# Substitutions in a minibinder against a DUF1871 domain-containing protein

The target is a bacterial DUF1871 domain-containing protein.

Target sequence: MSSNIDSDFYTLVREALHKKWDPIGVCAYSEEMGEYDGYLPNLCRILKEDGSEDQVFNFLWTAETDSMGLSGDVQATREFSRWLVSLKR

Starting binder sequence: SYAARLEEYKELQARIREQITDSWLEMRAAGKSPEEIVASLRRDIARHERLKAEAEEEELKKVFRAGLNLLGFFERVTEKEIQ

Predicted complex (target, then binder):
């Protein structure tokens, strides 16, 4: 299994951050996908390096609860992390 | 108690985020120009920054940080309409 991620995968993850994860809740008010772009380089690096579901979850949880200051949704973020990792199968 | 205080902050965050969203929608429904809406959002951003800086508790700072994320989003979306 290759550990490399191509630009199509980067685009898929970018779209998913906006449409599937969206912890701020902005998807309903704009089709623009740029709100979470600051997290994209590190997230894709973790995924490219065959990061575990736990590594992905911890990254997203820190972004959600520290960077964004949200209370957080553990189940939603866990499920999204699992989905992201499953894309590499 | 500490647990009760955390729940109060969660409820406050939810209320602030709802108020921010409703205010933005109300300004648009009232036909305010993008320029007027951006000016209003920037005043709210400045107010939230002051409240965050004044807050002594980390959980209260997070409430204002979450509000700033949403305010910033609406400001950027609306600013694009000026062009």
């Amino acid at each position: 299994m290759s550990s490399n991620i191509d630009s199509d995968f980067y685009t898929l993850v970018r779209e998913a951050l906006h449409k599937k994860w969206d912890p701020i809740g902005v998807c309903a008010y704009s089709e623009e996908m740029g709100e979470y772009d600051g997290y994209l380089p590190n997230l894709c690096r973790i995924l490219k390096e065959d990061g575990s579901e736990d590594q992905v979850f911890n990254f997203l949880w820190t972004a959600e609860t520290d960077s964004m200051g949200l209370s957080g949704d553990v189940q939603a973020t866990r499920e999204f992390s699992r989905w992201l990792v499953s894309l590499k199968r | 108690s500490y647990a009760a205080r955390l729940e109060e902050y969660k409820e406050l965050q939810a209320r602030i985020r709802e108020q921010i969203t409703d205010s933005w929608l109300e300004m648009r429904a009232a036909g305010k120009s993008p320029e007027e809406i951006v000016a209003s959002l920037r005043r709210d951003i400045a107010r939230h920054e002051r409240l965050k800086a004044e807050a002594e508790e980390e959980e209260l700072k997070k409430v204002f940080r979450a509000g700033l994320n949403l305010l910033g989003f609406f400001e950027r979306v609306t600013e694009k309409e000026i062009q």

All structures and effects reported here come from computational prediction, not measurement, and real binding may differ.

## Gln13Ser/Ala66Leu

The first mutant, Gln13Ser/Ala66Leu, has lower predicted affinity than the starting design, which remains the template. In binder helix 1, Gln13 hydrogen bonds to the backbone of target Gly69 and rests against target Leu70. In helix 3, Ala66 grazes the target's Met68, Gly69 and Leu70. The mutant cannot be placed reliably on the target. Serine may be too short to reach the backbone and leucine too bulky for the gap, but the two effects are not separated here.

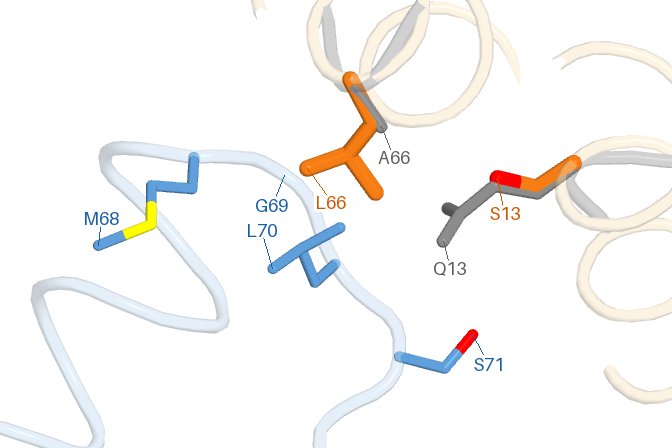
Gln13Ser/Ala66Leu is overlaid on the template's pose, with old side chains in gray, new ones in orange and target Met68, Gly69, Leu70 and Ser71 in blue. Only one of the repeated predictions is pictured each time, with dashes for its possible hydrogen bonds; the text counts only contacts that most of the models share.

## Ala4Glu/Gly72Asn

With Ala4Glu/Gly72Asn, the modelled interaction gets stronger, and this mutant becomes the template. Neither position 4 in binder helix 1 nor position 72 in helix 3 touches the target consistently, before or after, so the contacts do not explain the gain. Replacing a flexible glycine or adding a negative charge near the start of a helix could steady the binder's fold, but neither substitution can be credited alone.

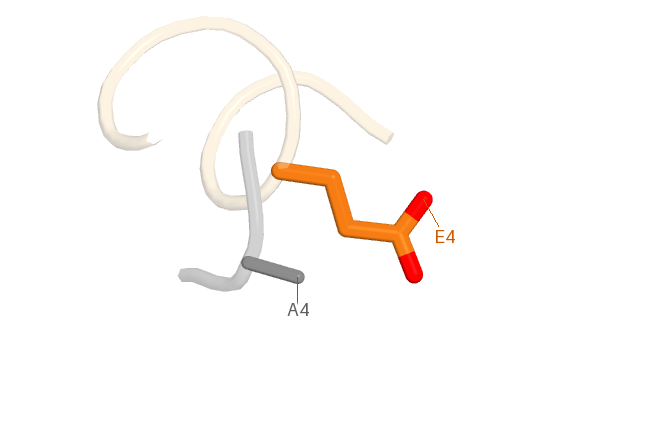
Ala4Glu is shown on the binder, with no target residue near enough to draw.

## Arg65Ile/Arg76Pro

Arg65Ile/Arg76Pro comes out far behind in the prediction and is discarded. Both arginines lie in binder helix 3 and face acidic target residues. Arg65 forms a salt bridge with Asp66, hydrogen bonds to its backbone and lies against Met68, while Arg76 pairs with Glu32 and Glu35. No dependable bound arrangement emerges for the mutant. It loses both positive charges and gains a proline that probably distorts the helix, and either could contribute.

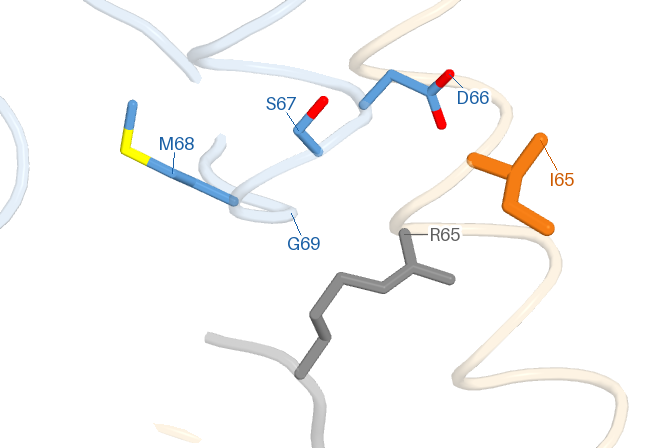
Arg65Ile is overlaid on the template's pose beside target Asp66, Ser67, Met68 and Gly69.

## Gln13Arg/Phe73Trp

Predicted affinity decreases with Gln13Arg/Phe73Trp, so the template is unchanged. Binder Gln13 hydrogen bonds to the backbones of target Gly69 and Ser71; arginine still bonds to both residues and also leans on target Leu70. In binder helix 3, Phe73 sits against target Val26 and Ser30, and tryptophan extends this contact to Tyr29 and Glu35.

Elsewhere, binder Val77 meets target Glu32, while binder Leu70 loses its contact with target Ile24. The larger ring may shift helix 3, although this mutant alone cannot assign the loss to either substitution.

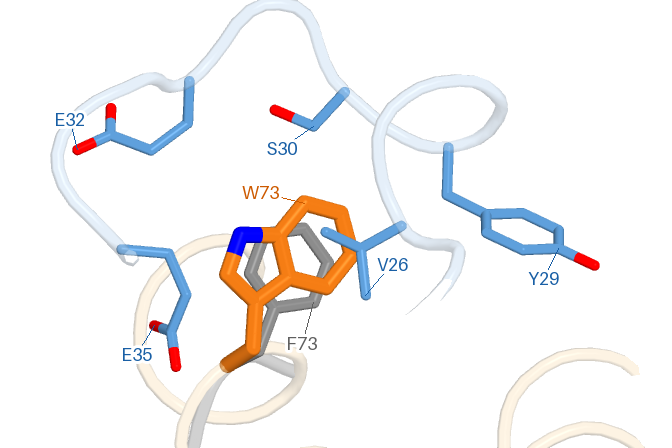
Phe73Trp is shown among target Val26, Tyr29, Ser30, Glu32 and Glu35.

## Asn69His

The single substitution Asn69His comes out ahead in the prediction and is carried forward. Both side chains project from binder helix 3 against target Ile24 and Met68. Asparagine hydrogen bonds to the target backbone at Met68, whereas histidine does so at Ser67. The imidazole ring plausibly suits this partly nonpolar site because it offers a broader face to the hydrophobic side chains while keeping a polar group for the backbone.

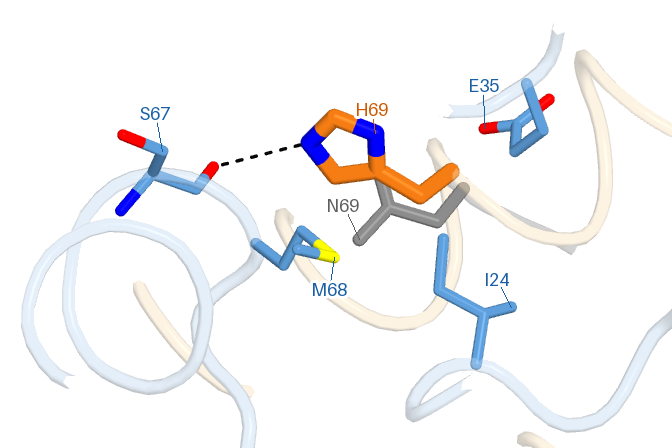
Asn69His is shown with target Ile24, Glu35, Ser67 and Met68.

## Gln13His

The modelled interaction gets weaker with Gln13His, and glutamine stays in the template. The binder's glutamine hydrogen bonds to the backbone of target Gly69, whereas histidine only lies against target Leu70. Although histidine can form hydrogen bonds, its more rigid side chain probably cannot present a donor at the distance and angle this loop requires.

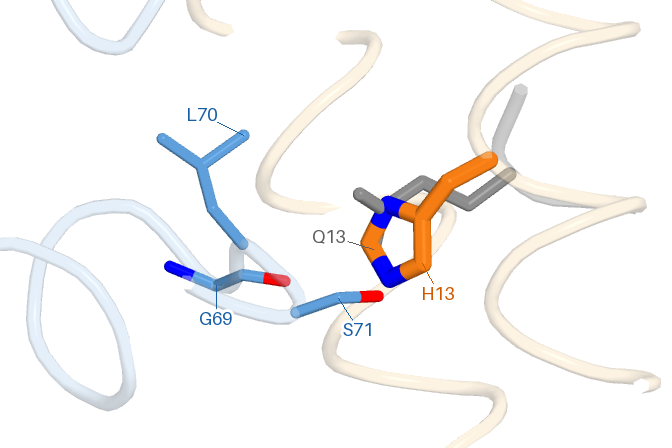
Gln13His is shown beside target Gly69, Leu70 and Ser71.

## Arg76Ala

Arg76Ala decreases predicted affinity and is not retained. Binder Arg76 forms a salt bridge with Glu35 in a target loop, and alanine makes no lasting contact in its place. A small nonpolar side chain may be a poor match for this acidic neighbourhood, although the result does not show that a positive charge as such is required.

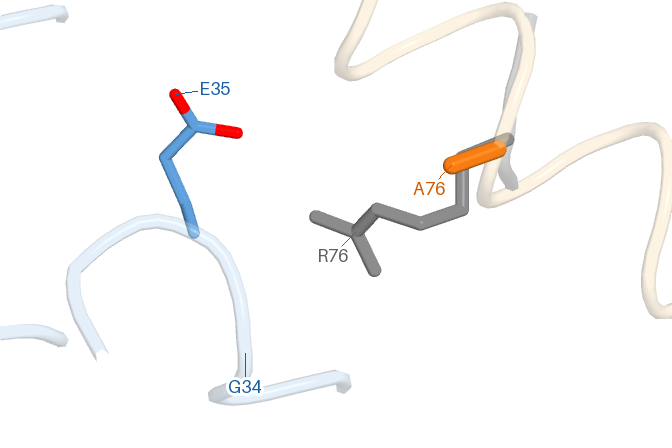
Arg76Ala is shown near target Gly34 and Glu35.

## Arg17Phe

Predicted affinity increases with Arg17Phe, which joins the template. From binder helix 1, arginine hydrogen bonds to the backbone of target Ile24 and touches target Leu70. Phenylalanine gives up the hydrogen bond and settles against both of these hydrophobic loop residues. Covering them with an aromatic ring is likely more favorable than partly burying a charged group, which must shed water to approach them.

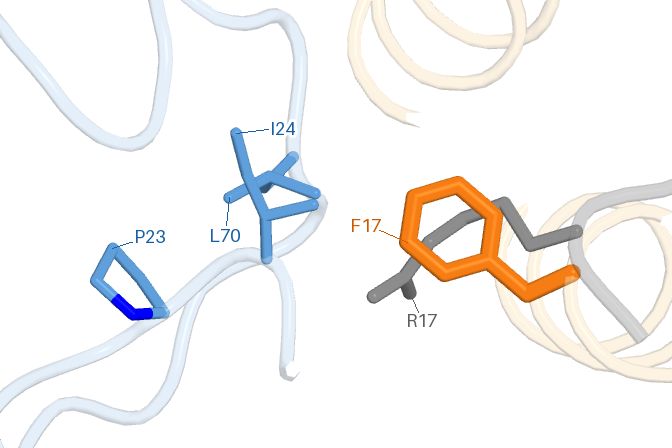
Arg17Phe is shown with target Pro23, Ile24 and Leu70.

## Gln13Met/Arg65Asp

For Gln13Met/Arg65Asp, the modelled interaction gets much weaker, and the template stands. The mutant has no well-defined position on the target. Methionine cannot reproduce the hydrogen bonds from binder Gln13 to the backbones of target Gly69 and Ser71. Aspartate replaces the arginine that pairs with target Asp66 and covers Met68, which would bring like charges together. Both mutants that replace Arg65 fare very poorly, suggesting that it matters, but each carries another substitution.

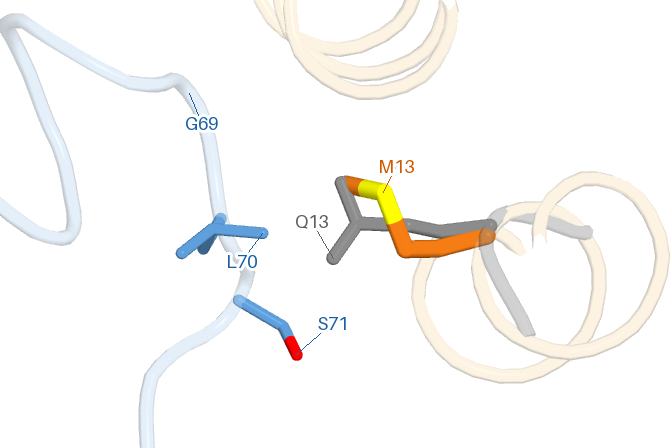
Gln13Met is overlaid on the template's pose next to target Gly69, Leu70 and Ser71.

## Gln13Arg

On its own, Gln13Arg leaves predicted affinity about the same and is not adopted. Arginine preserves the hydrogen bond to the backbone of target Gly69 and the contact with target Leu70, but now rests against Ser71 instead of bonding to its backbone. Binder Lys10 loses touch with target Ser71, and binder Lys80 reaches target Glu32.

The contrast with histidine suggests that the Gly69 bond is the important feature at position 13. The result also points to tryptophan as the likelier liability in Gln13Arg/Phe73Trp, although the template has since changed.

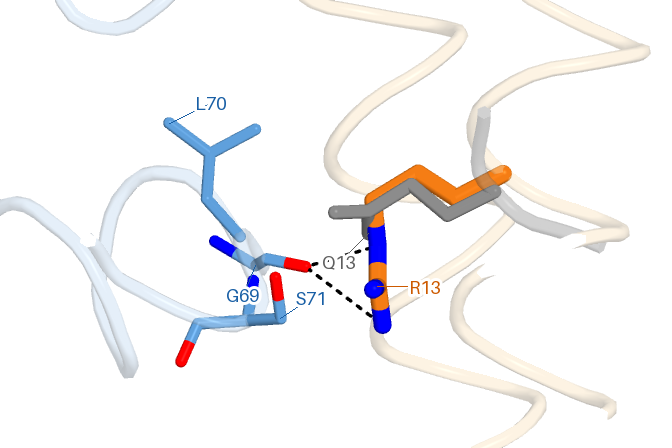
Gln13Arg is shown alongside target Gly69, Leu70 and Ser71.

## Lys62Trp

A large decrease in predicted affinity follows Lys62Trp, and lysine is kept. In binder helix 3, Lys62 hydrogen bonds to the backbone of target Thr65 and lies against Gly69. Tryptophan retains only the Gly69 contact. One helical turn away, binder Arg65 loses its salt bridge with target Asp66, while the more distant Lys80 gains a contact with target Glu32. The bulky ring appears to disturb the polar contacts around the end of this target helix.

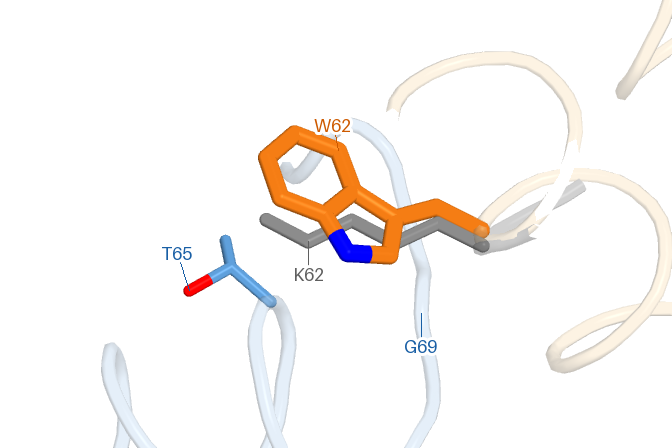
Lys62Trp is shown with target Thr65 and Gly69.

## Leu25Val

Leu25Val comes out roughly level in the prediction, and the template keeps leucine. Leu25 in binder helix 1 rests on target Tyr29, which the shorter valine only brushes. This contact seems to contribute little, perhaps because other binder side chains also cover the tyrosine.

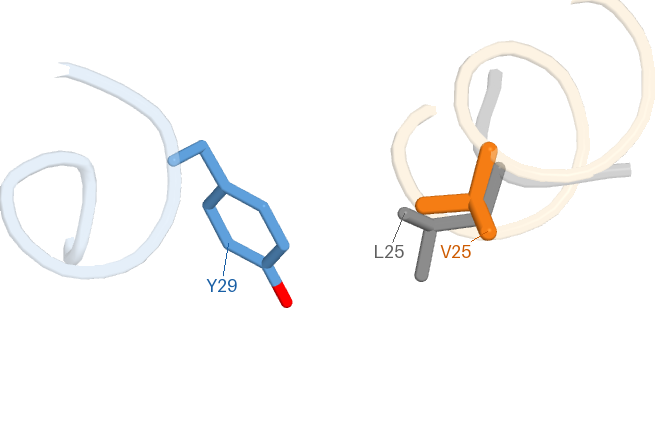
Leu25Val is shown next to target Tyr29.

## Ala66Gln

Ala66Gln makes the modelled interaction much weaker and is dropped. Binder Ala66 sits against target Leu70, close enough for its own backbone to hydrogen bond with that of target Met68. With glutamine, the prediction finds no convincing way to seat the binder. Such a close approach probably leaves no room for a longer side chain, a reading that also fits the earlier mutant containing Ala66Leu.

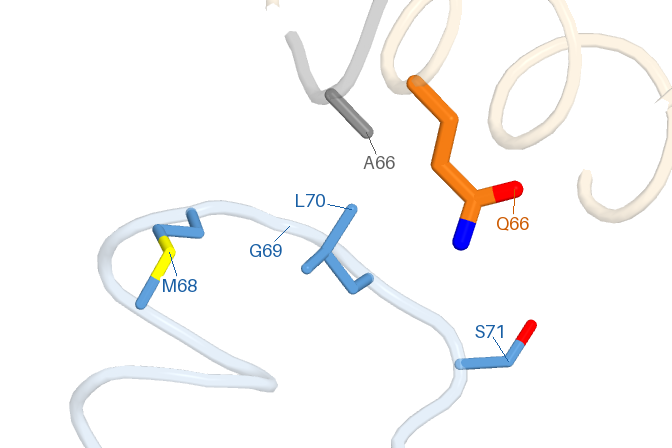
Ala66Gln is shown with target Met68, Gly69, Leu70 and Ser71.

## Phe73Gly

The Phe73Gly mutant comes out behind in the prediction, leaving the template as it is. The binder's phenylalanine ring spans target Val26, Ser30 and Glu35, whereas glycine has only marginal contact with Val26 and Glu35. The salt bridge between binder Arg65 and target Asp66 also disappears, though binder Lys80 now touches target Glu32. Lost packing and a more flexible helix 3 are both plausible causes.

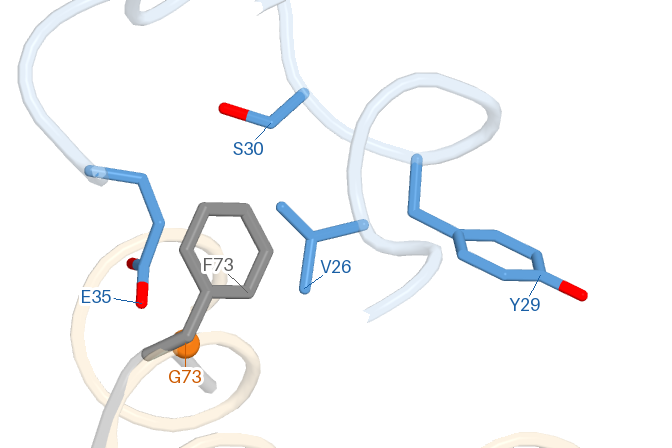
Phe73Gly is shown beside target Val26, Tyr29, Ser30 and Glu35.

## Leu70Pro

Predicted affinity decreases sharply with Leu70Pro in the binder, and the substitution is rejected. The leucine makes a hydrophobic contact with target Ile24, and the proline mutant yields no reliable complex. Proline lacks the backbone amide hydrogen that a helix needs, so the damage probably extends beyond the lost contact to binder His69 and Phe73 nearby on helix 3.

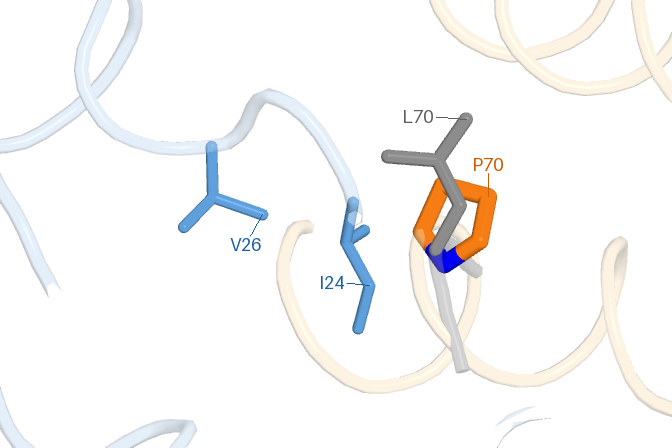
Binder Leu70Pro is shown with target Ile24 and Val26.

## Gln13His in the Phe17 background

Gln13His, now in a template carrying Phe17, again weakens the modelled interaction and is set aside. Histidine keeps the contact with target Leu70 but loses glutamine's hydrogen bonds to the backbones of target Gly69 and Ser71. The phenylalanine one turn along the binder helix does not seem to remove the need for a polar link to this loop.

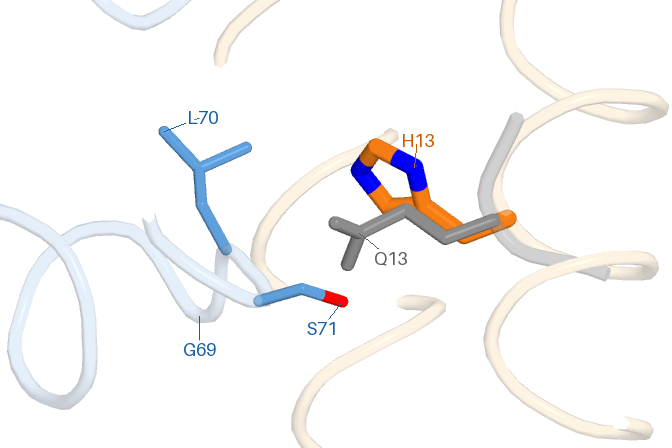
Gln13His is shown with target Gly69, Leu70 and Ser71.

## Arg76Asn

With Arg76Asn, predicted affinity is essentially unchanged, and arginine remains in the template. The salt bridges to target Glu32 and Glu35 vanish, and asparagine forms no persistent contact. These ion pairs therefore appear dispensable in this template. The contacts do not explain why asparagine is tolerated where alanine is not; its polarity or the intervening change of template might be responsible.

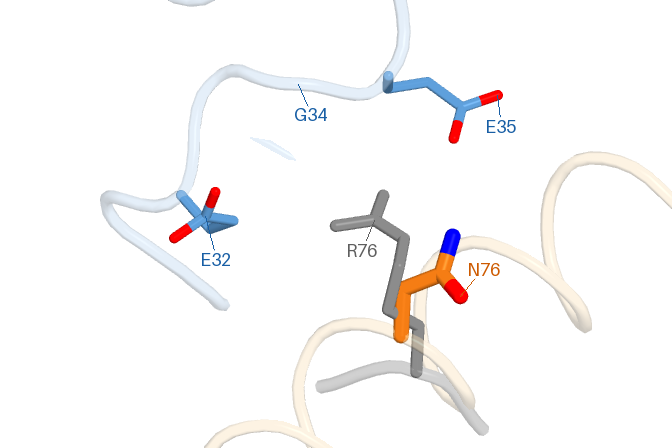
Arg76Asn is shown near target Glu32, Gly34 and Glu35.

## His69Phe

His69Phe falls far behind in the prediction, so histidine is retained. Phenylalanine still contacts target Ile24 and Met68 and also lies against Ser67, but it cannot make histidine's hydrogen bond to the Ser67 backbone. Target Asp66 trades its salt bridge with binder Arg65 for one with Lys62, and binder Lys80 meets target Glu32. Since both asparagine and histidine bond to the target backbone from here, the site likely needs a polar group as well as a surface for packing.

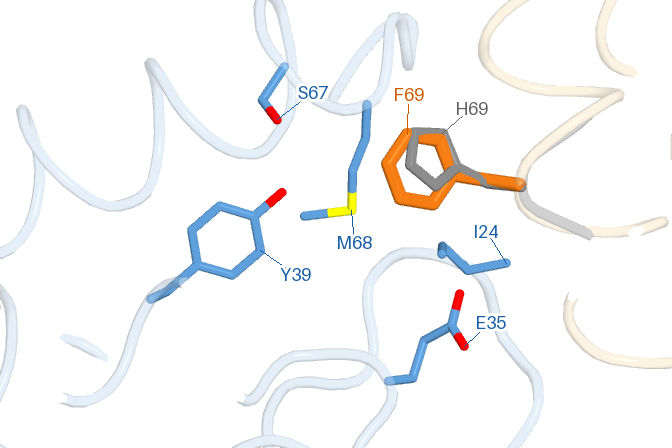
His69Phe is shown among target Ile24, Glu35, Tyr39, Ser67 and Met68.

## Thr21Gly

The modelled interaction gets stronger with Thr21Gly, which enters the template. Threonine in binder helix 1 lies against target Tyr29, whereas glycine hardly reaches it. Binder Lys80 gains a contact with target Glu32, but this also occurs in several mutants that do not improve, so the contacts offer no clear explanation. Removing the branched side chain may let the binder settle more comfortably around the tyrosine, despite glycine's usual cost to a helix.

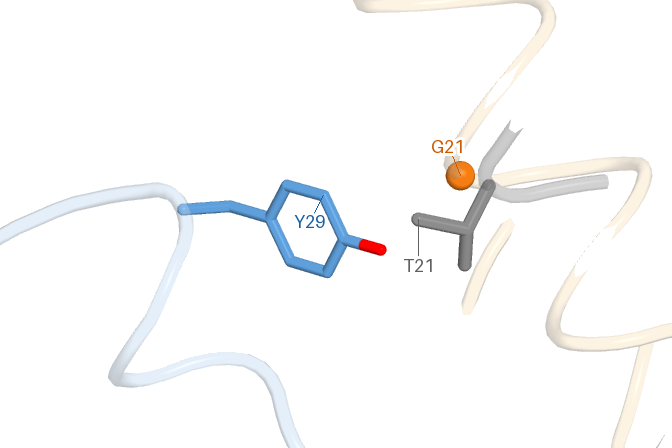
Thr21Gly is shown beside target Tyr29.

## Ala4Glu/Arg17Phe/Thr21Gly/Asn69His/Gly72Asn

The best design combines Ala4Glu/Arg17Phe/Thr21Gly/Asn69His/Gly72Asn. It comes out far ahead of the starting design in the prediction, and its interface is modelled with confidence.

Final binder sequence: SYAERLEEYKELQARIFEQIGDSWLEMRAAGKSPEEIVASLRRDIARHERLKAEAEEEELKKVFRAGLHLLNFFERVTEKEIQ

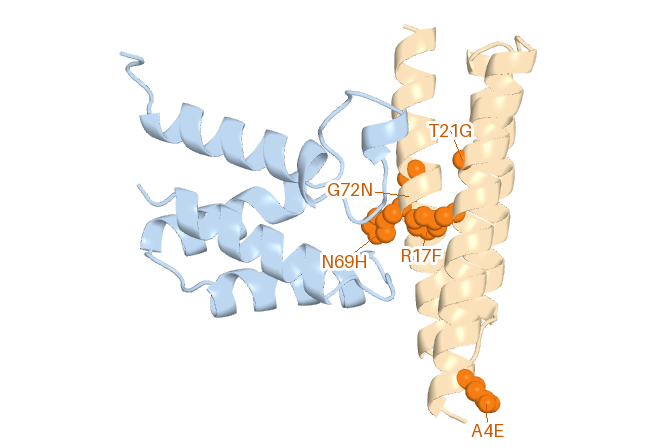
The whole final complex is shown with the target in pale blue, the binder in pale orange and the side chains that differ from the start as orange spheres.

## What the predictions favor

The predictions favor a binder whose helices 1 and 3 cover the target's hydrophobic Ile24, Met68 and Leu70 while hydrogen bonding to its backbone between Thr65 and Ser71. On the binder, Phe17 and Leu70 supply nonpolar cover. Position 13 needs a flexible donor that reaches target Gly69, either glutamine or arginine. Position 69 does best with histidine, which both packs and bonds, and position 66 appears to need a side chain as small as alanine. Long, basic side chains at 62 and 65 suit target Thr65 and Asp66, although Arg65 is never replaced alone.

Near target Val26 and Ser30, phenylalanine is preferred at binder position 73. Binder Trp24, Leu25 and Phe74 surround target Tyr29, with valine tolerated at 25 and glycine favored over threonine at 21. Binder Arg76, Val77 and Lys80 meet the acidic loop bearing target Glu32 and Glu35, where position 76 accepts arginine or asparagine but does less well with alanine.

The predictions argue against proline in binder helix 3, a longer side chain at 66, tryptophan at 62, a purely nonpolar ring at 69 and histidine at 13. Added bulk is not rewarded in itself: an aromatic ring raises predicted affinity at position 17, where it covers hydrophobic side chains, but lowers it wherever it costs a hydrogen bond to the target backbone between Thr65 and Ser71.